The starting design is an antibody Fv modelled against a D-alanyl carrier protein from Verrucomicrobiota.

Target sequence: MSTSFSEKVLQLVASVAETDEVRTNLDLPLYDNQLFDSIRTVELMIRIEEEFGLKISPAEFERENWLTPRKIIADLERRLQVKV

Starting design: VH: DVQLQESGPSLVKPSQTLSLTCSVTGDSVSLDIWSWIRKFPGNRLEYMGYVDFYGNTRYNPSLKSRISITRDTSKNQYYLDLNSVTTEDTATYYCANPLYGYWGQGTLVTVSA VL: DIVLTQSPATLSVTPGNSVSLSCRASQSIGSHLHWYQQKSHESPRLLIKFASIRVSGIPSRFSGSGSGTDFTLSINSVETEDFGMYFCQQLYTTSFTFGGGTKLEIK

Computed backbone of the complex, before any changes:
């Protein structure tokens, strides 16, 4: 086993945000620190579809669920029904 | 299938406003990010700006005082207005989704007296 | 503003040979780079998204590599339908700057 689900998600978030801080601070505010905006949000949606096959509809998207790396992991676990 | 199609005048006089329409099918204008890009004679591409799914806009700083991008979600269209054009604005104008890479066919606009 | 410098400006190649097209960014942009092909009288076609992810339906002879400031589009065994303009685009800042392009022509 090479990489856990949460580690794969953090790798994507770090790449999109262009910082490794997301790997050590799971409560890092992504939008308040201007690491994410609408462009980075759609970029992450694209990367998630490529990595996990999950298409996230913008109509079902709530920014409140993506405010931090921890919240993104939780949202994706819920959408994929991943049991840990 | 997402499809984009530009429409508008092919000839505009200097000092006027260039106005173009992009009609979108296969996606909702209110649910994605939509942009305008132009290609000058000589094959130089210039990104002009976008409107996002919240209705917020971001423009290329070189155009900021002259450009406006708006949308009409009931018609599933978005628009370009470029004020005070000169002959240097002669280009093929494309509507595009910047992150998924969908492009319209392009429309040539000539700015000439 | 981020400048993307593409080289060479023109590349002549005999079909069957392999080529590499360069795009260099004036600052690090991570993997936030798209590669486009534009043939005469056509709209640009996205080949590679985010530096290295080939778009579905693009032939496997196309590949992208690099990160940071130096990016490469590789075409193995160029075919006659591959000639045209190739552009890189940065998606790191909202100016979404394009490179000046490389013209690929048949030798």
């Amino acid at each position: 086993m090479s990489t856990s689900f949460s580690e794969k998600v953090l790798q994507l978030v770090a790449s999109v945000a262009e910082t490794d801080e997301v790997r050590t601070n799971l409560d890092l505010p992504l939008y308040d620190n201007q690491l994410f905006d609408s462009i980075r949000t759609v970029e992450l949606m694209i990367r998630i579809e490529e990595e996990f096959g999950l298409k996230i509809s913008p109509a079902e998207f709530e920014r409140e669920n993506w405010l931090t790396p921890r919240k993104i992991i939780a949202d994706l676990e819920r959408r994929l029904q991943v049991k840990v | 299938d997402v499809q984009l199609q530009e429409s508008g005048p092919s000839l505009v006089k200097p000092s006027q406003t260039l106005s173009l329409t992009c009609s979108v099918t296969g996606d909702s204008v209110s649910l994605d990010i939509w942009s305008w890009i132009r290609k000058f004679p000589g094959n130089r591409l210039e990104y002009m700006g976008y409107v996002d799914f919240y209705g917020n806009t971001r423009y290329n700083p070189s155009l900021k005082s002259r450009i406006s991008i708006t949308r009409d979600t009931s018609k599933n269209q978005y628009y370009l207005d470029l004020n005070s054009v000169t002959t240097e604005d002669t280009a093929t104008y494309y509507c595009a989704n910047p992150l998924y890479g969908y492009w319209g066919q392009g429309t040539l606009v000539t700015v000439s007296a | 503003d981020i400048v993307l410098t593409q080289s060479p400006a023109t590349l002549s190649v005999t079909p069957g040979n392999s080529v590499s097209l360069s795009c260099r960014a004036s600052q690090s942009i991570g993997s936030h780079l798209h590669w486009y092909q534009q043939k005469s009288h056509e709209s640009p076609r996205l080949l590679i998204k985010f530096a290295s992810i080939r778009v579905s339906g693009i032939p496997s002879r196309f590949s992208g590599s690099g990160s940071g400031t130096d990016f490469t589009l590789s075409i193995n065994s160029v075919e006659t339908e591959d000639f045209g303009m190739y552009f890189c685009q940065q998606l790191y800042t909202t100016s979404f700057t394009f490179g000046g392009g490389t013209k690929l022509e048949i030798k």

Numbering is sequential along each chain. Binder residues are marked heavy or light, and all others belong to the target. All structures and outcomes here are computational predictions, not laboratory measurements.

The Fv sits mainly on the helix running from Ser38 to Glu50. The heavy chain covers Ser38 and the hydrophobic Ile39, Val42 and Ile46, while the light chain faces the charged Glu18, Arg40, Glu43, Arg47 and Glu50. Each candidate is compared with the parent, the best design up to that point.

## Candidate 1

Heavy Ile33 to Leu is paired with heavy Asp52 to Tyr. The isoleucine rests on Ser38, Ile39 and Val42, and the aspartate hydrogen-bonds to Ser38. The pair is predicted to impair binding severely, and no reliable pose emerges. Crowding near Ser38 or loss of the hydrogen bond could be responsible, but the swaps cannot be separated.

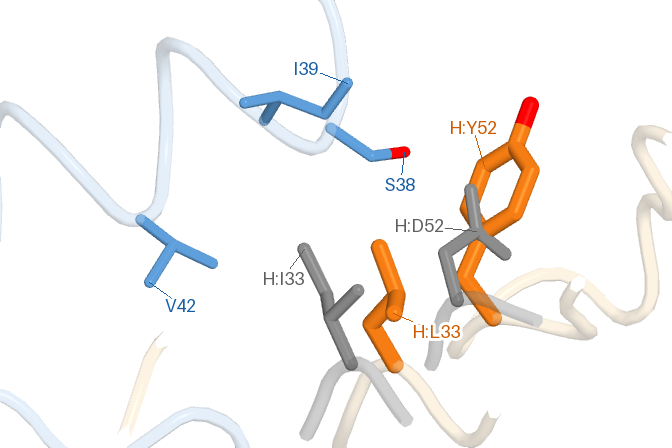
Heavy Ile33 to Leu and heavy Asp52 to Tyr, with old side chains gray, new ones orange, and target Ser38, Ile39 and Val42 blue. Only one of the repeated predictions is pictured each time, with dashes for its possible hydrogen bonds; the discussion ignores those that don't recur across predictions.

## Candidate 2

Light Ile53 to Thr replaces a side chain lying against Glu50. The swap is predicted to be tolerated, and the parent stays. Threonine only grazes Glu50, while light Ser31 gains a hydrogen bond to Arg47. The isoleucine's contact probably contributes little.

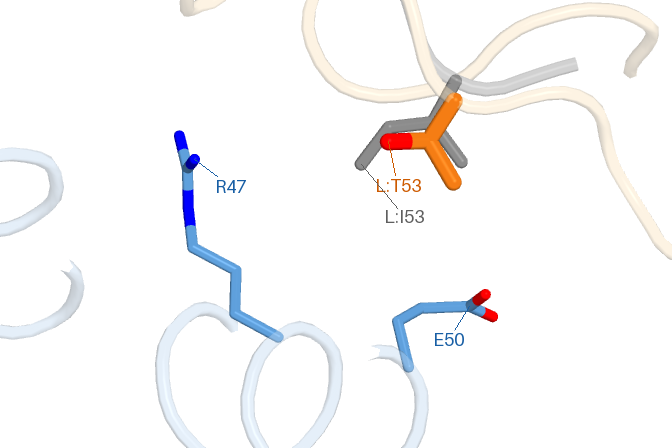
Light Ile53 to Thr, with Arg47 and Glu50.

## Candidate 3

Heavy Ile33 to Glu comes with light Phe50 to Pro. The former position touches Ser38, Ile39 and Val42, and the latter Glu43, Ile46 and Arg47. The calculation strongly disfavors the candidate and cannot place it with confidence. A charge against hydrophobic residues and the removal of a broad ring are both plausible causes.

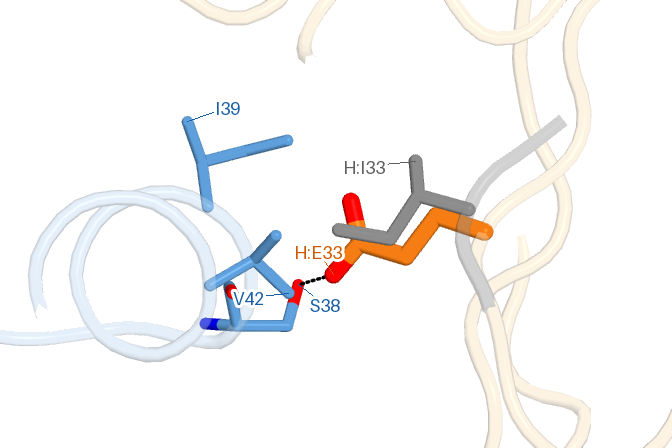
Heavy Ile33 to Glu, with Ser38, Ile39 and Val42.

## Candidate 4

The swaps are heavy Tyr50 to Met and light His32 to Lys. The tyrosine contacts Ile39, while the histidine hydrogen-bonds to Glu18 and Glu43 and touches Arg40. This candidate is predicted to improve binding and becomes the parent.

Methionine keeps the Ile39 contact. Lysine forms salt bridges with both glutamates and a hydrogen bond to the Val16 backbone, and light Ser31 bonds to Arg47. The salt bridges may outweigh repulsion from nearby Arg40, though the gain belongs to the pair of swaps.

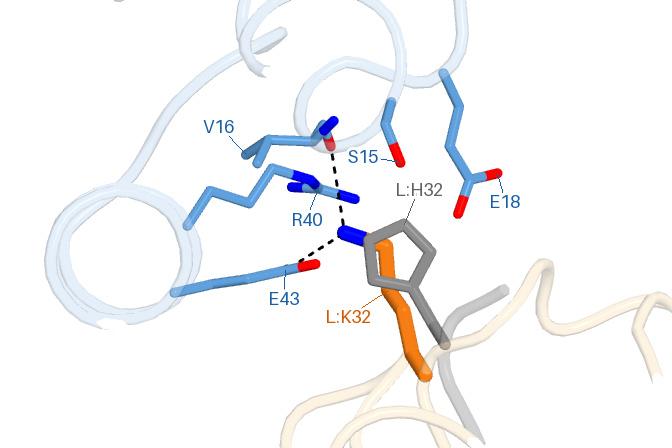
Light His32 to Lys, with Ser15, Val16, Glu18, Arg40 and Glu43.

## Candidate 5

Heavy Pro98 to Leu changes a CDR-H3 residue with no lasting target contact. It comes out ahead in the prediction and is carried forward. Leucine makes no steady contact either, but light Lys32 now reaches the Ser15 backbone and Arg40, and the light Leu91 backbone hydrogen-bonds to Arg40. The effect seems indirect, perhaps from the loop settling differently without proline.

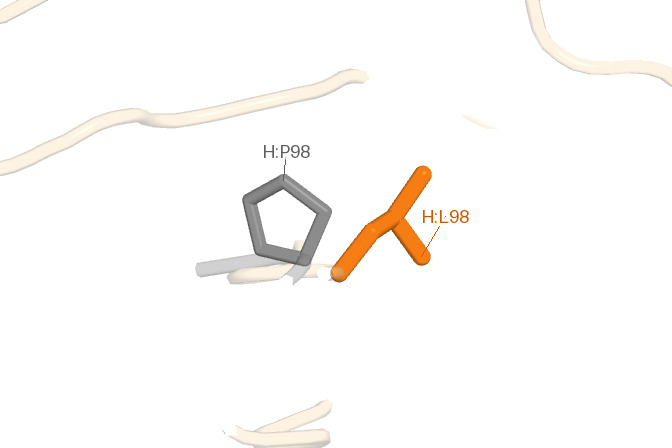
Heavy Pro98 to Leu, with no target residue close enough to draw.

## Candidate 6

Heavy Leu99 to Asn alters a residue seated on Ile39 and Val42. The result is expected to be a weaker binder. Asparagine touches Val42 and Ile46 but leaves Ile39, and heavy Leu31 loses Pro58. A polar amide likely suits this hydrophobic patch poorly, even though heavy Arg58 gains a salt bridge with Asp37.

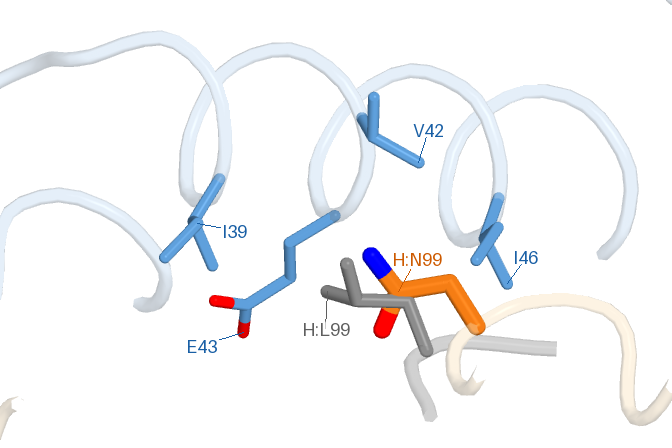
Heavy Leu99 to Asn, with Ile39, Val42, Glu43 and Ile46.

## Candidate 7

Light Lys32 to Pro replaces the side chain linking Glu18, Glu43 and the backbone of Ser15 and Val16. The swap is predicted to be damaging. Proline only brushes Glu43, and light Ser31 loses its bond to Arg47. The site appears to need the reach and polar tip that proline lacks.

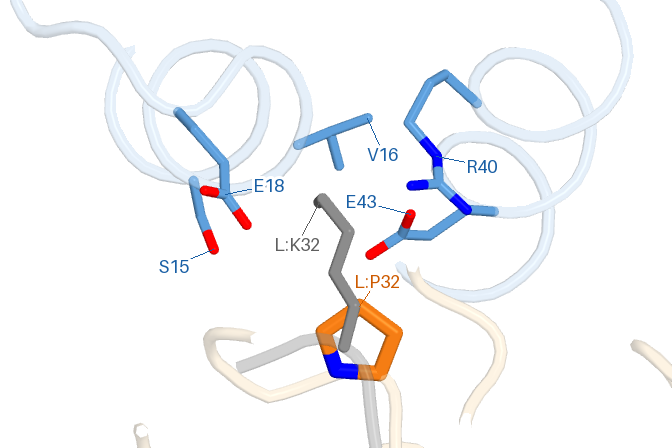
Light Lys32 to Pro, with Ser15, Val16, Glu18, Arg40 and Glu43.

## Candidate 8

Light Ile53 to Tyr revisits the position beside Glu50. The calculation favors it, making this the new parent. Tyrosine lies across Arg47, Glu50 and Glu51 and hydrogen-bonds to Glu51. Elsewhere, heavy Arg58 pairs with Asp37 and heavy Leu99 reaches Glu43. The long ring and its hydroxyl probably exploit surface beyond the range of isoleucine or threonine.

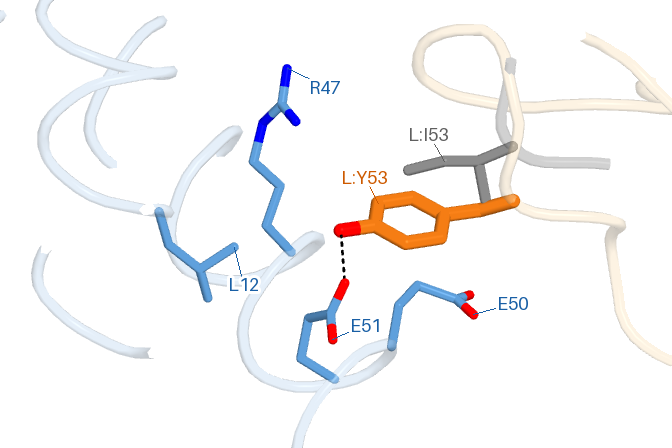
Light Ile53 to Tyr, with Leu12, Arg47, Glu50 and Glu51.

## Candidate 9

Heavy Tyr54 to Trp enlarges a ring that rests on Ser38. Predicted binding is about the same, so tyrosine stays. Tryptophan adds contacts with the target's Tyr31, Asp37 and Arg63, while heavy Leu99 loses Glu43. Touching more surface brings no clear benefit here.

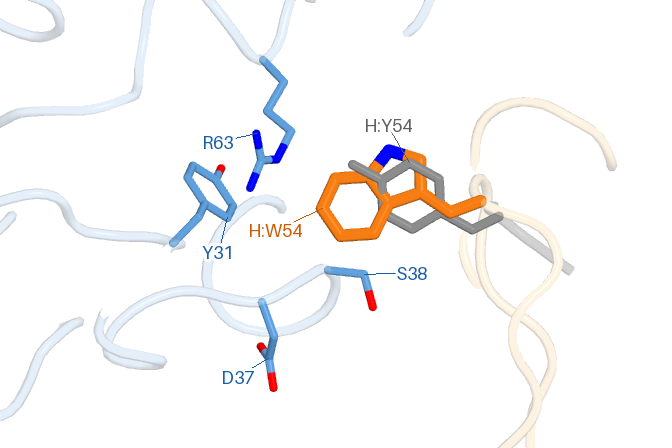
Heavy Tyr54 to Trp, with target Tyr31, Asp37, Ser38 and Arg63.

## Candidate 10

Light Ser31 to Trp is combined with light Lys32 to Glu. The serine hydrogen-bonds to Arg47, and the lysine bridges Glu18 and Glu43. The candidate comes out far behind in the prediction. Tryptophan gives up the hydrogen bond and hardly meets Ser15. Glutamate pairs with Arg40 but sits near both target glutamates. Repulsion is a likely contributor, although the tryptophan may share responsibility.

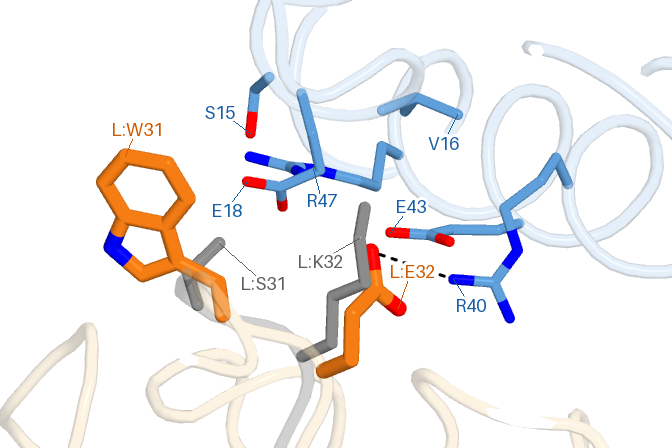
Light Lys32 to Glu and light Ser31 to Trp, with Ser15, Val16, Glu18, Arg40, Glu43 and Arg47.

## Candidate 11

Light Arg54 to Leu changes a residue in marginal contact with Glu50. The calculation is essentially indifferent, and the parent is kept. Leucine is just as peripheral, suggesting that the charge here does little for the interface.

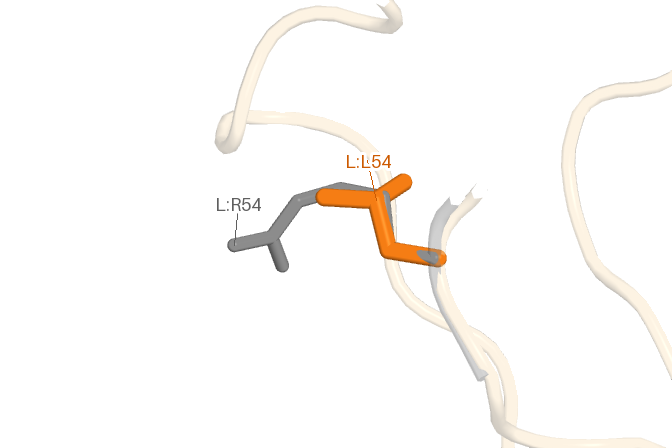
Light Arg54 to Leu, with no target residue near enough to show.

## Candidate 12

Heavy Ile33 to Thr accompanies heavy Tyr54 to His. Both original residues touch Ser38, and the isoleucine also covers Ile39 and Val42. This is expected to be a much weaker binder. Threonine retains only Ile39, histidine scarcely reaches Ser38, and the salt bridge from heavy Arg58 to Asp37 disappears. The two smaller side chains may together leave this end of the helix poorly covered.

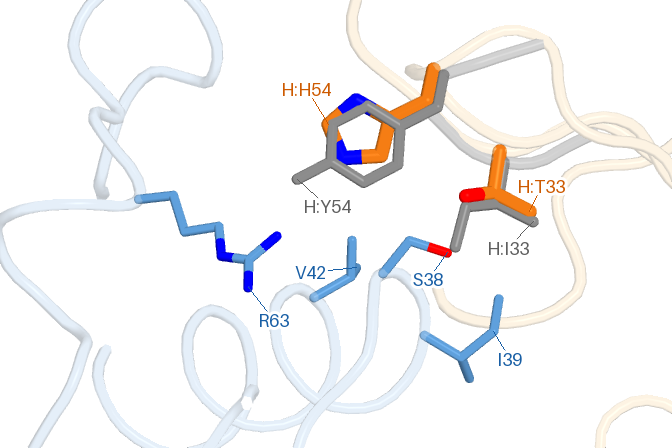
Heavy Ile33 to Thr and heavy Tyr54 to His, with Ser38, Ile39, Val42 and Arg63.

## Candidate 13

Light Lys49 to Gln affects a framework residue that lies on Ile46 and forms a salt bridge with Glu50. The swap is predicted to impair binding. Glutamine makes only faint contact with either, and light Tyr53 loses its hold on Glu51. The lysine probably supplies both useful charge and useful length.

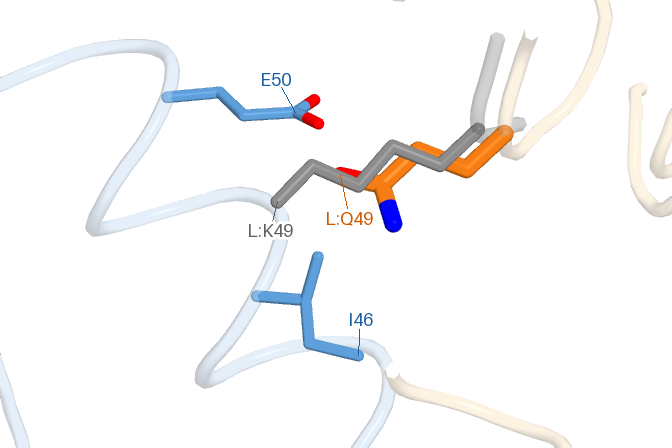
Light Lys49 to Gln, with Ile46 and Glu50.

## Candidate 14

Heavy Ile33 to Pro is a lone swap at the contact with Ser38, Ile39 and Val42. It is disfavored by the calculation. Proline touches only Ile39, and light Lys32 loses its bond to Ser15. The compact ring seems too short to fill the site and may also constrain the backbone.

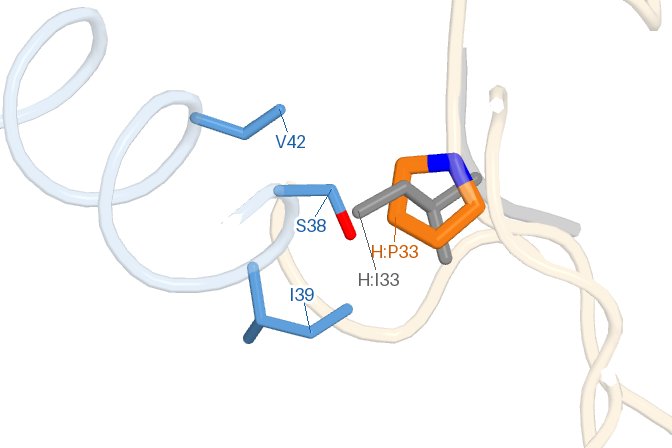
Heavy Ile33 to Pro, with Ser38, Ile39 and Val42.

## Candidate 15

Heavy Ile33 to Phe puts a larger side chain against the same three residues. It comes out behind in the prediction. Phenylalanine keeps all three contacts, but heavy Met50 loses Ile39 and heavy Asp52 loses Ser38, hydrogen bond included. The ring apparently fits at its neighbors' expense.

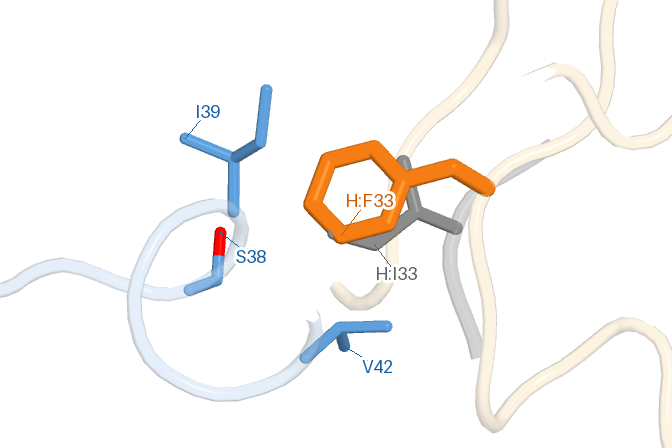
Heavy Ile33 to Phe, with Ser38, Ile39 and Val42.

## Candidate 16

Light Ile29 to Met changes a residue that only skims Glu18. The swap is predicted to be tolerated without a gain, so it is not kept. Methionine stays equally distant, and heavy Leu99 loses Glu43. This position probably has little direct role in recognition.

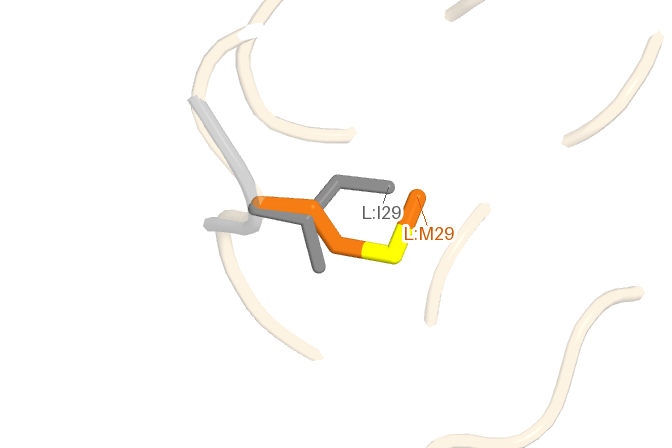
Light Ile29 to Met, with no target residue within drawing range.

## Candidate 17

Heavy Met50 to Tyr and light Tyr53 to Ile restore two starting residues. The methionine touches Ile39, and the tyrosine spans Arg47, Glu50 and Glu51. The candidate is expected to bind more weakly than the parent. Heavy Tyr50 still contacts Ile39, but light Ile53 reaches only Glu50. Losing the light-chain ring could explain the drop, as candidate 8 suggests, so the value of heavy Met50 remains unresolved.

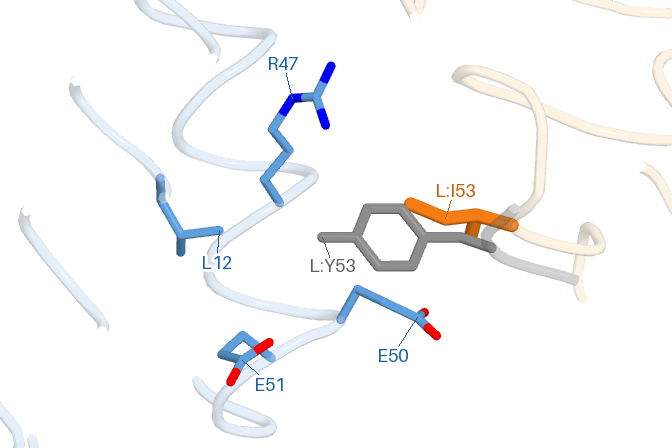
Light Tyr53 to Ile, with Leu12, Arg47, Glu50 and Glu51.

## The final design

The best design overall is candidate 8, which carries heavy Tyr50 to Met, heavy Pro98 to Leu, light His32 to Lys and light Ile53 to Tyr. Its modelled interface is confident, and it is predicted to bind far better than the starting design.

Final sequences: VH: DVQLQESGPSLVKPSQTLSLTCSVTGDSVSLDIWSWIRKFPGNRLEYMGMVDFYGNTRYNPSLKSRISITRDTSKNQYYLDLNSVTTEDTATYYCANLLYGYWGQGTLVTVSA VL: DIVLTQSPATLSVTPGNSVSLSCRASQSIGSKLHWYQQKSHESPRLLIKFASYRVSGIPSRFSGSGSGTDFTLSINSVETEDFGMYFCQQLYTTSFTFGGGTKLEIK

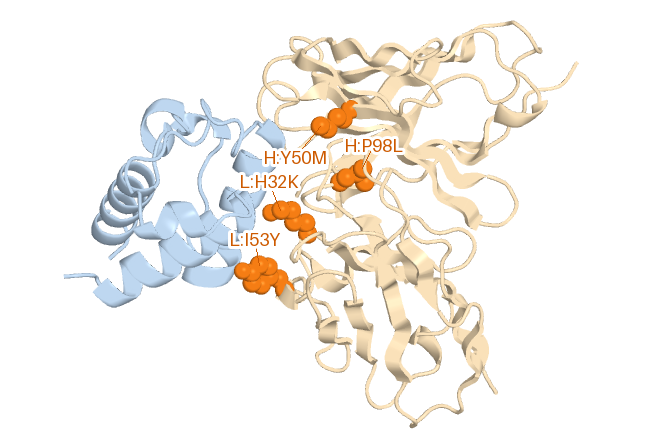
The final complex, with the target pale blue, the binder pale orange, and side chains that differ from the start as orange spheres.

## What the target wants

Over Ile39 and Val42, the predictions favor medium-sized hydrophobic side chains: isoleucine at heavy 33 and leucine at heavy 99. Heavy Asp52 bonds to Ser38 beside them, and heavy Tyr100 and light Phe50 cover Ile46, although none of these three is varied alone. Behind the contact surface, leucine is preferred to proline at heavy 98.

On the charged side, the predictions favor lysine at light 32 between Glu18 and Glu43, lysine at light 49 against Glu50, and tyrosine at light 53 reaching Glu51. They argue against proline or a bulky ring at heavy 33, a polar amide at heavy 99, and removing the charge of either lysine. The swaps tried at light 29 and light 54, and extra bulk at heavy 54, make little predicted difference.